Target, CoA transferase subunit A: MYTMIQAGSMGVPFTSTLGYAGTDILERRPDDFKIIENPFDSQERTVVAKAMNPDVAIFHGLKGDRLGNVLVQKHGEELLLAQASRRVIVTVEEIVNSVDFEDSDGWFIPAIHVSAVVHAPLGAHPTGVPGLYDADEDRINEYVKASGTDESFGKYLNRYVFEVGSHQQYLELVGLRPELEAVAR

Starting binder, a 68-residue miniprotein: MKKEKAVIVDADKKKKLYYSDEEAEKEPVITKEELKEILKEIQKNNKNRPAGLSLIFIIRRLLSVFKS

Folding the sequences together gives this model.
Amino acid sequence: MYTMIQAGSMGVPFTSTLGYAGTDILERRPDDFKIIENPFDSQERTVVAKAMNPDVAIFHGLKGDRLGNVLVQKHGEELLLAQASRRVIVTVEEIVNSVDFEDSDGWFIPAIHVSAVVHAPLGAHPTGVPGLYDADEDRINEYVKASGTDESFGKYLNRYVFEVGSHQQYLELVGLRPELEAVAR
Amino acid sequence: MKKEKAVIVDADKKKKLYYSDEEAEKEPVITKEELKEILKEIQKNNKNRPAGLSLIFIIRRLLSVFKS
Repeated sequence: MYTMIQAGSMGVPFTSTLGYAGTDILERRPDDFKIIENPFDSQERTVVAKAMNPDVAIFHGLKGDRLGNVLVQKHGEELLLAQASRRVIVTVEEIVNSVDFEDSDGWFIPAIHVSAVVHAPLGAHPTGVPGLYDADEDRINEYVKASGTDESFGKYLNRYVFEVGSHQQYLELVGLRPELEAVAR
Repeated sequence: MKKEKAVIVDADKKKKLYYSDEEAEKEPVITKEELKEILKEIQKNNKNRPAGLSLIFIIRRLLSVFKS
């Protein structure tokens, strides 16, 4: 997956990888991975991964601005995914006047890669955002239990997704209240 | 009162700025049906990998924004 997205982000049809040598990936996924001879060294063979360009990428970030720039957590794959994907939708904890591309608290994704920025305070819930809020272990445990069968997972989605009409209703359902915004507008 | 913001850059790299969930609904970058299809795919793949927990809840937020 990662190497295929990397090829897609660079706009190449495939790329070589070092991480799959000696694995059964060539047998399990022959449409996505192949072995070739290195055109610059006939004594070397390498695994290549086919490029992947997702139709849509969806992920959560820290900040966004009205130009469409975003700041996401460090060390994730969000920038690579944004570069490879045709549409990119980012929920963010905070809308700011201008995202600082040198902000050391995250990684900058330029607006040219972003299709939509959506304000979603506490939007990673029930997972956490380091430095902002902890994971909700009770809700995560409920998810893990619900994922045991198709029926229980369907009921879980009905309760927490389809039967919830707004972000505020979700936060109330799980016992969270974002800070009140100023009402003078 | 909610000061909701979304910035849309469509596939042709034109930017659309949304100031509210209602504006995002009028000119959606993604449809409610596409979001539901992603949820079905997560459900289908759930048996051995309860992956996509945060993706499910991001989609929940998006379903409240992209209602059509």

The target site combines a strand edge around Val117, a hydrophobic patch including Ile58 and Ile89, and a helical region bearing Tyr143, Phe153 and His167. The binder meets it with a short strand, two helices and their loops. All structures here are predicted, and every verdict on binding is computed from them rather than measured. Each trial mutates the reference, the best binder so far.

Q: What happens on changing glutamate 4 to leucine and leucine 53 to histidine?

A: The pair is predicted to impair binding. Binder Leu53 rests against target Pro126, Thr127, Ile140 and Tyr143. Histidine loses the proline and isoleucine, suggesting that a polar ring suits this greasy spot poorly. The new Leu4 only grazes the target.

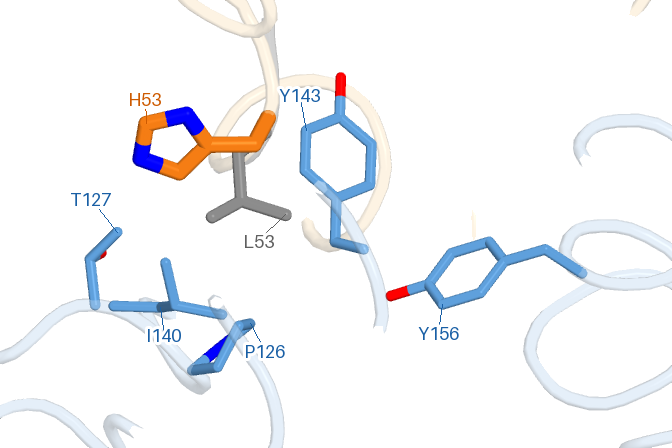
Leucine 53 (gray) to histidine (orange), with target Pro126, Thr127, Ile140 and Tyr143 in blue. Only one of the repeated predictions is pictured each time, with dashes for its possible hydrogen bonds; the text follows the consensus of the predictions, so the two can differ.

Q: What about leucine 17 to phenylalanine with phenylalanine 66 to leucine?

A: Predicted binding is about the same, so the reference stays. Binder Phe17 gains contact with target Arg66, while position 66 lets go of target Val118. The gain and loss may cancel.

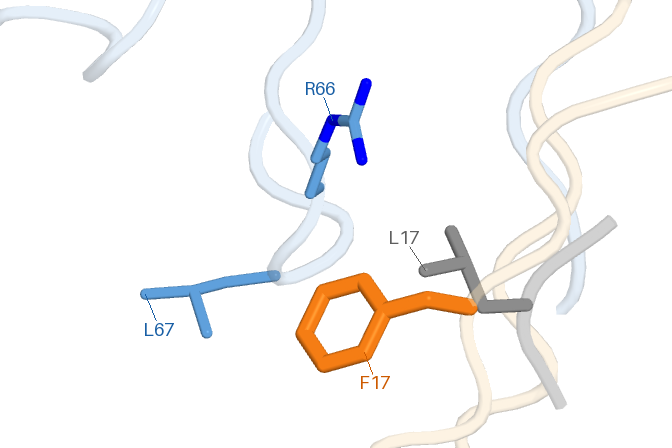
Leucine 17 to phenylalanine, beside target Arg66 and Leu67.

Q: How do proline 50 to leucine and isoleucine 56 to tryptophan fare?

A: They come out behind in the prediction. Binder Leu50 meets target Tyr143, and Trp56 adds target Val161 to the isoleucine's partners. However, binder Gln43 loses target Phe153, so the bulky ring may disturb neighboring packing.

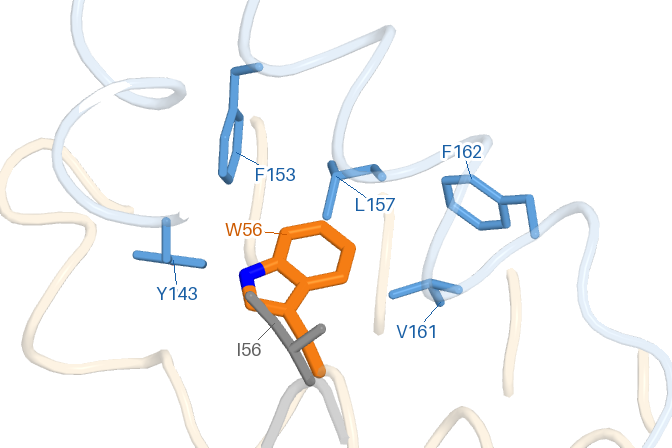
Isoleucine 56 to tryptophan, among target Tyr143, Phe153, Leu157 and Val161.

Q: What follows from proline 50 to lysine and serine 64 to asparagine?

A: This design is more likely to bind, by the model, and becomes the reference. Where serine only brushes the target, Asn64 hydrogen-bonds to the backbone of target Gly165, and the pose shifts. Lys50 has no steady contact, though replacing proline may affect its helix. Either mutation could be responsible.

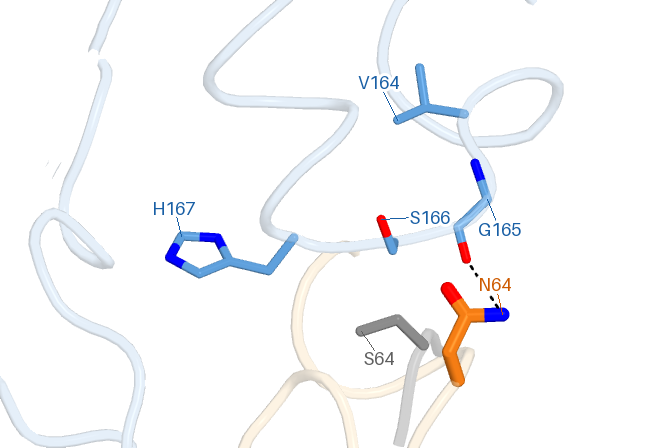
Serine 64 to asparagine, near target Gly165, Ser166 and His167.

Q: What do isoleucine 38 to leucine and arginine 61 to lysine do?

A: They make a poorer predicted binder. Binder Arg61 hydrogen-bonds to target His167 and the backbone of Leu122, Gly123 and His125. Lysine lacks arginine's broad array of donors and keeps only the Gly123 bond, a possible cost. Position 38 makes little contact either way.

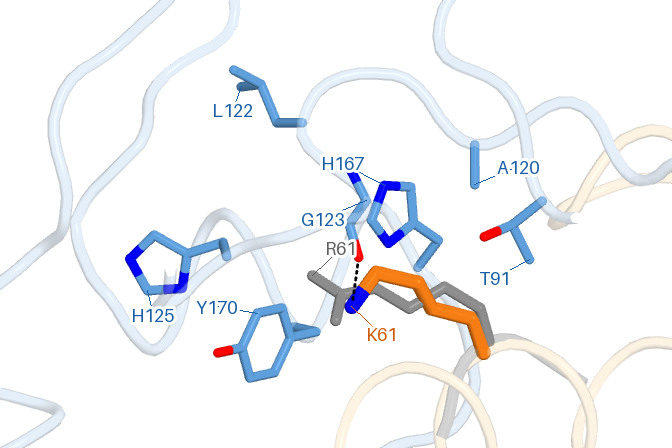
Arginine 61 to lysine, with target Leu122, Gly123, His125 and His167.

Q: And lysine 15 to tryptophan with arginine 49 to leucine?

A: The prediction hardly moves, and neither is kept. Binder position 49 loses its salt bridge to target Asp150 and its hydrogen bonds to the Ser147 and Thr149 backbone. Binder Trp15 settles against target Ile95 and His119, perhaps compensating.

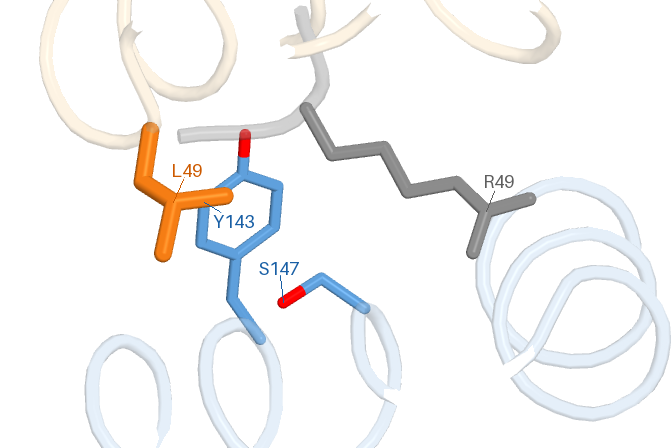
Arginine 49 to leucine near target Tyr143 and Ser147, with the old binder overlaid on the new pose.

Q: What comes of aspartate 10 to asparagine and arginine 61 to aspartate?

A: The design is roughly level in the prediction, leaving the reference in place. Binder Asn10 loses the hydrogen bond to target His119. Binder Asp61 touches target Ala120 and Gly123 without any of arginine's hydrogen bonds. A shift in pose may offset this, but lost bonds at position 61 evidently cannot fully explain the lysine trial.

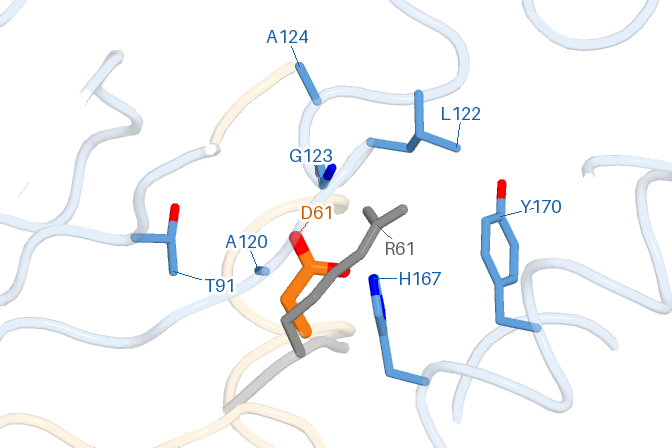
Arginine 61 to aspartate, near target Ala120, Gly123 and His167.

Q: How about glycine 52 to methionine and phenylalanine 57 to leucine?

A: By the model, this variant is less likely to bind. Binder Leu57 keeps target Pro126 and Tyr170 but loses Tyr143 and Tyr156, so a ring probably fills this aromatic pocket better. Binder Met52, like glycine, only skims target Tyr143.

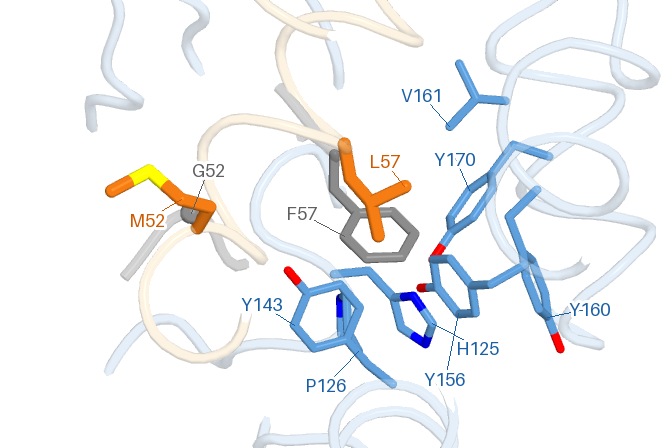
Phenylalanine 57 to leucine and glycine 52 to methionine, with target Pro126, Tyr143, Tyr156 and Tyr170.

Q: Where do valine 7 to alanine and isoleucine 42 to phenylalanine lead?

A: To a poorer predicted binder. Ala7 keeps its backbone bonds to target Ser115 and Val117, and binder Phe42 makes scant contact. Binder Asp10, Ala11 and Asp12 lose contacts with target His119 or His167, possibly because alanine favors a strand less than valine does.

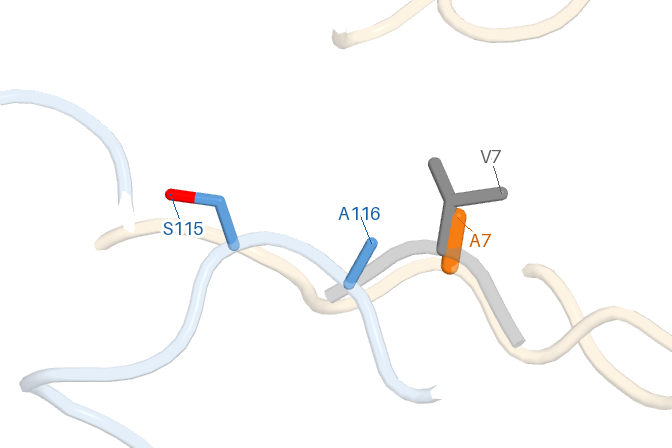
Valine 7 to alanine, beside target Ser115 and Ala116.

Q: What if alanine 11 to lysine accompanies arginine 49 to leucine?

A: The variant falls behind in the prediction. Binder Ala11 pairs with the backbone of target His119 and nestles against Ala120 and His167. Lysine loses all of this, and the pose shifts. Leu49 again gives up the salt bridge but is tolerated in the earlier pairing, making Lys11 the likelier cause.

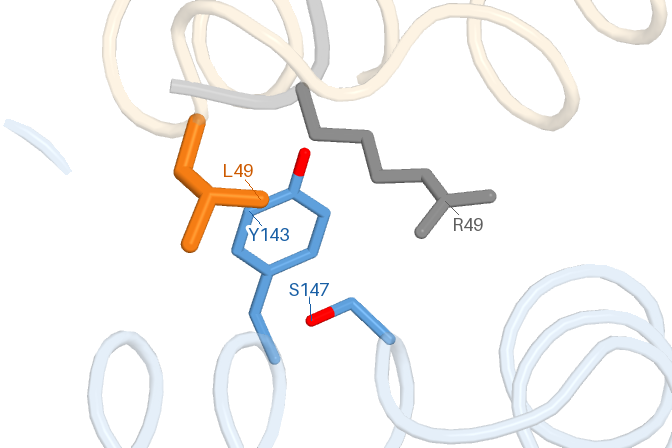
Arginine 49 to leucine by target Tyr143 and Ser147, with the old binder superimposed on the new pose.

Q: What is the effect of isoleucine 56 to threonine and isoleucine 58 to glutamine?

A: Together they are predicted to improve binding, and both enter the reference. Binder Thr56 gives up target Phe153 and Leu157 but hydrogen-bonds to Tyr143. Binder Gln58 loses target Phe59 and His60, stays against target Ile58 and hydrogen-bonds to Thr91. Satisfying these hydroxyl-bearing residues may outweigh the lost packing.

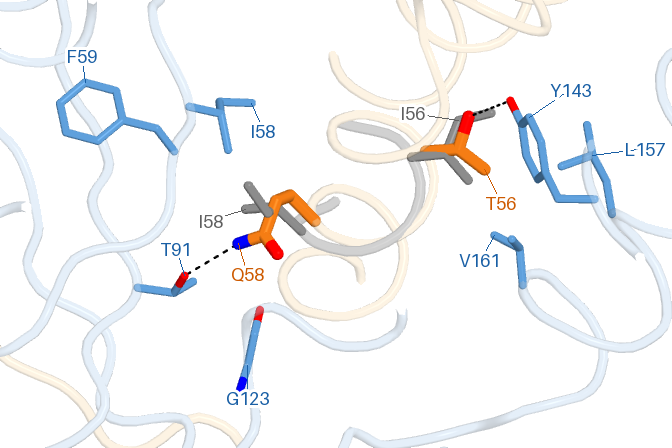
Isoleucine 56 to threonine and isoleucine 58 to glutamine, with target Ile58, Thr91 and Tyr143.

Q: How do isoleucine 8 to leucine and arginine 49 to tyrosine compare?

A: They come out far behind in the prediction. Leu8 retains isoleucine's partners, whereas Tyr49 loses the hydrogen bonds and the salt bridge to target Asp150. Binder Thr56 also loses its bond to target Tyr143. Leucine at 49 preserves a backbone bond to Tyr143, so disruption there may matter more than charge alone.

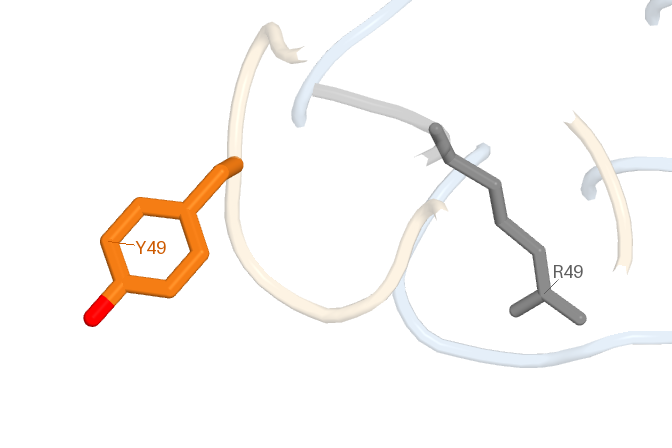
Arginine 49 to tyrosine, with the old binder overlaid on the new pose and no target residue near enough to draw.

Q: What about tyrosine 18 to phenylalanine and glutamine 43 to lysine?

A: Predicted binding holds steady, as does the reference. Binder Phe18 still lies against target Arg66. Binder Lys43 leaves target Leu157 and forms a salt bridge with Asp150, while binder Arg49 loses its own, apparently an even exchange.

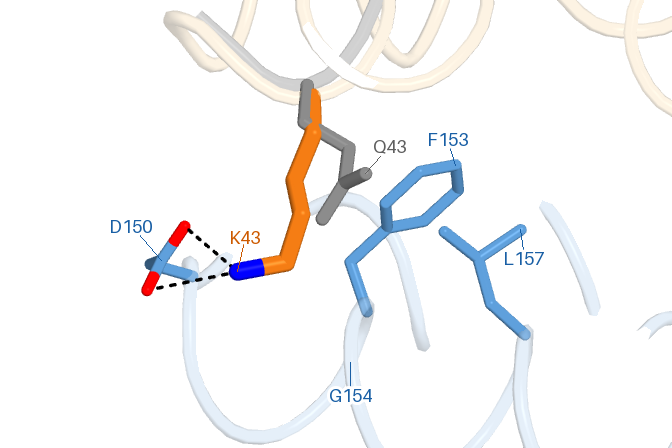
Glutamine 43 to lysine, near target Asp150, Phe153 and Leu157.

Q: What happens with valine 7 to lysine and valine 9 to tyrosine?

A: The model finds little difference, and neither carries forward. Both positions keep their backbone bonds along target Ser115, Val117 and His119, and binder Tyr9 adds target Ala116. Pairing through the backbone may explain the tolerance.

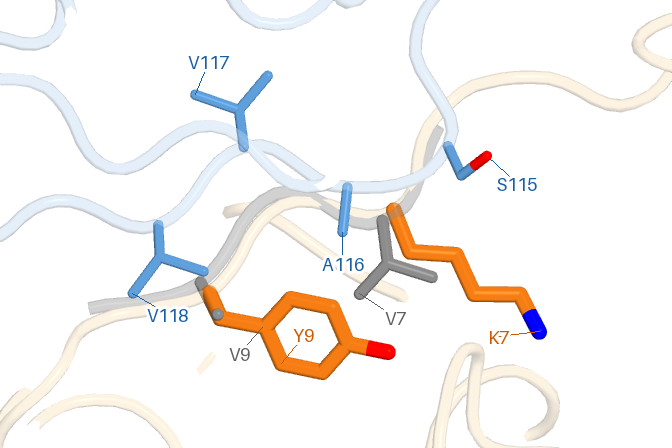
Valine 7 to lysine and valine 9 to tyrosine, along target Ser115 to Val118.

Q: And valine 29 to isoleucine with glutamine 58 to aspartate?

A: These mutations are predicted to impair binding. Ile29 keeps valine's contacts, but binder Asp58 loses the hydrogen bond to target Thr91. Aspartate may be too short, and its charge costly beside target Ile58.

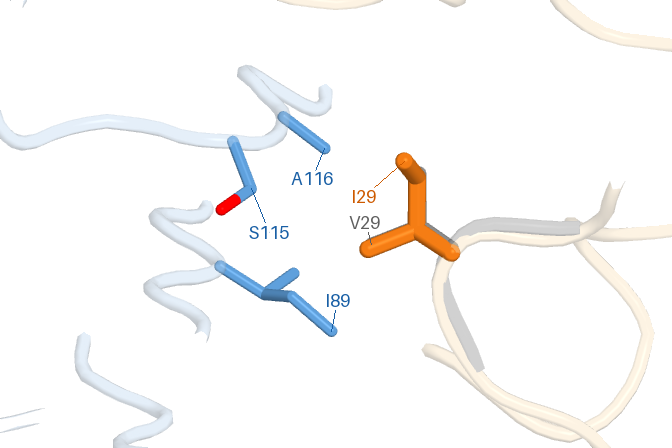
Valine 29 to isoleucine, with target Ile89, Ser115 and Ala116.

Q: What results from combining valine 7 to lysine and glutamine 43 to lysine?

A: The design is far less likely to bind, by the model, which cannot place it reliably. In the reference, Val7 pairs with the target strand and Gln43 touches target Phe153 and Leu157. Each mutation is tolerated in another pairing, and the contacts do not explain this result.

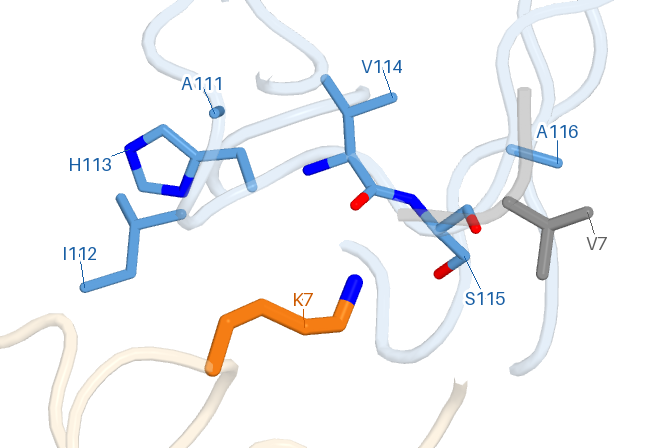
Valine 7 to lysine near target Val114 and Ser115, with the variant laid onto the earlier pose.

Q: How do aspartate 10 to methionine and leucine 63 to arginine fare?

A: They give a much poorer predicted binder, with no trustworthy placement. Methionine cannot reproduce aspartate's hydrogen bond to target His119, although Asn10 also loses it without a net penalty. Binder Leu63 only grazes target Val161, so arginine might instead disturb the binder's fold, but this is conjecture.

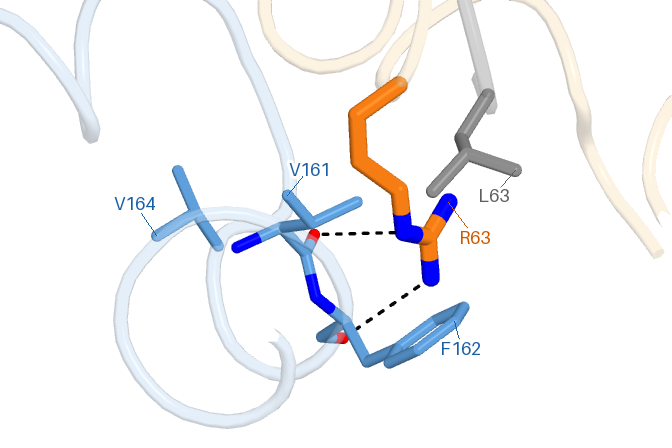
Leucine 63 to arginine, near target Val161, Phe162 and Val164.

The best predicted binder overall carries proline 50 to lysine, isoleucine 56 to threonine, isoleucine 58 to glutamine and serine 64 to asparagine: MKKEKAVIVDADKKKKLYYSDEEAEKEPVITKEELKEILKEIQKNNKNRKAGLSLTFQIRRLLNVFKS

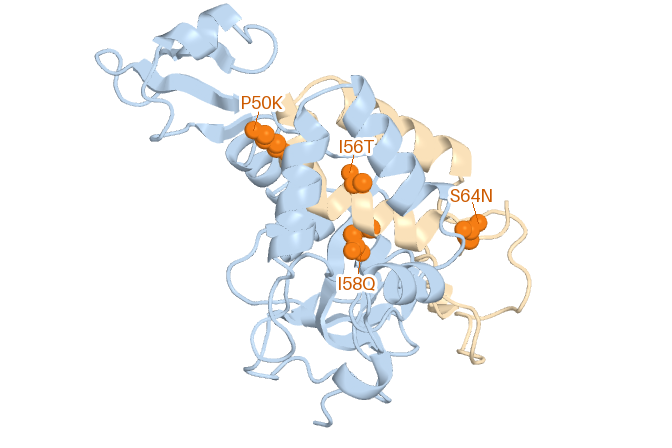
The final complex, with the target pale blue, the binder pale orange and the mutated side chains as orange spheres.

For this target, the predictions favor a binder strand paired along target Ser115 to His119, followed by a small residue at binder position 11. On the second helix, they favor hydrophobic Leu53 and aromatic Phe57 against target Pro126 and Tyr143. Neutral polar side chains suit binder positions 56, 58 and 64, reaching target Tyr143, Thr91 and Gly165 respectively. Binder Arg49 and Arg61 supply hydrogen-bond networks, though each is replaceable in some settings.

The predictions discourage bulky rings at binder positions 49 and 56, histidine at 53, leucine at 57, aspartate at 58, lysine at 11 or 61, lysines at both 7 and 43, and Met10 with Arg63. Because the mutations come in pairs, each preference at a single position remains an inference.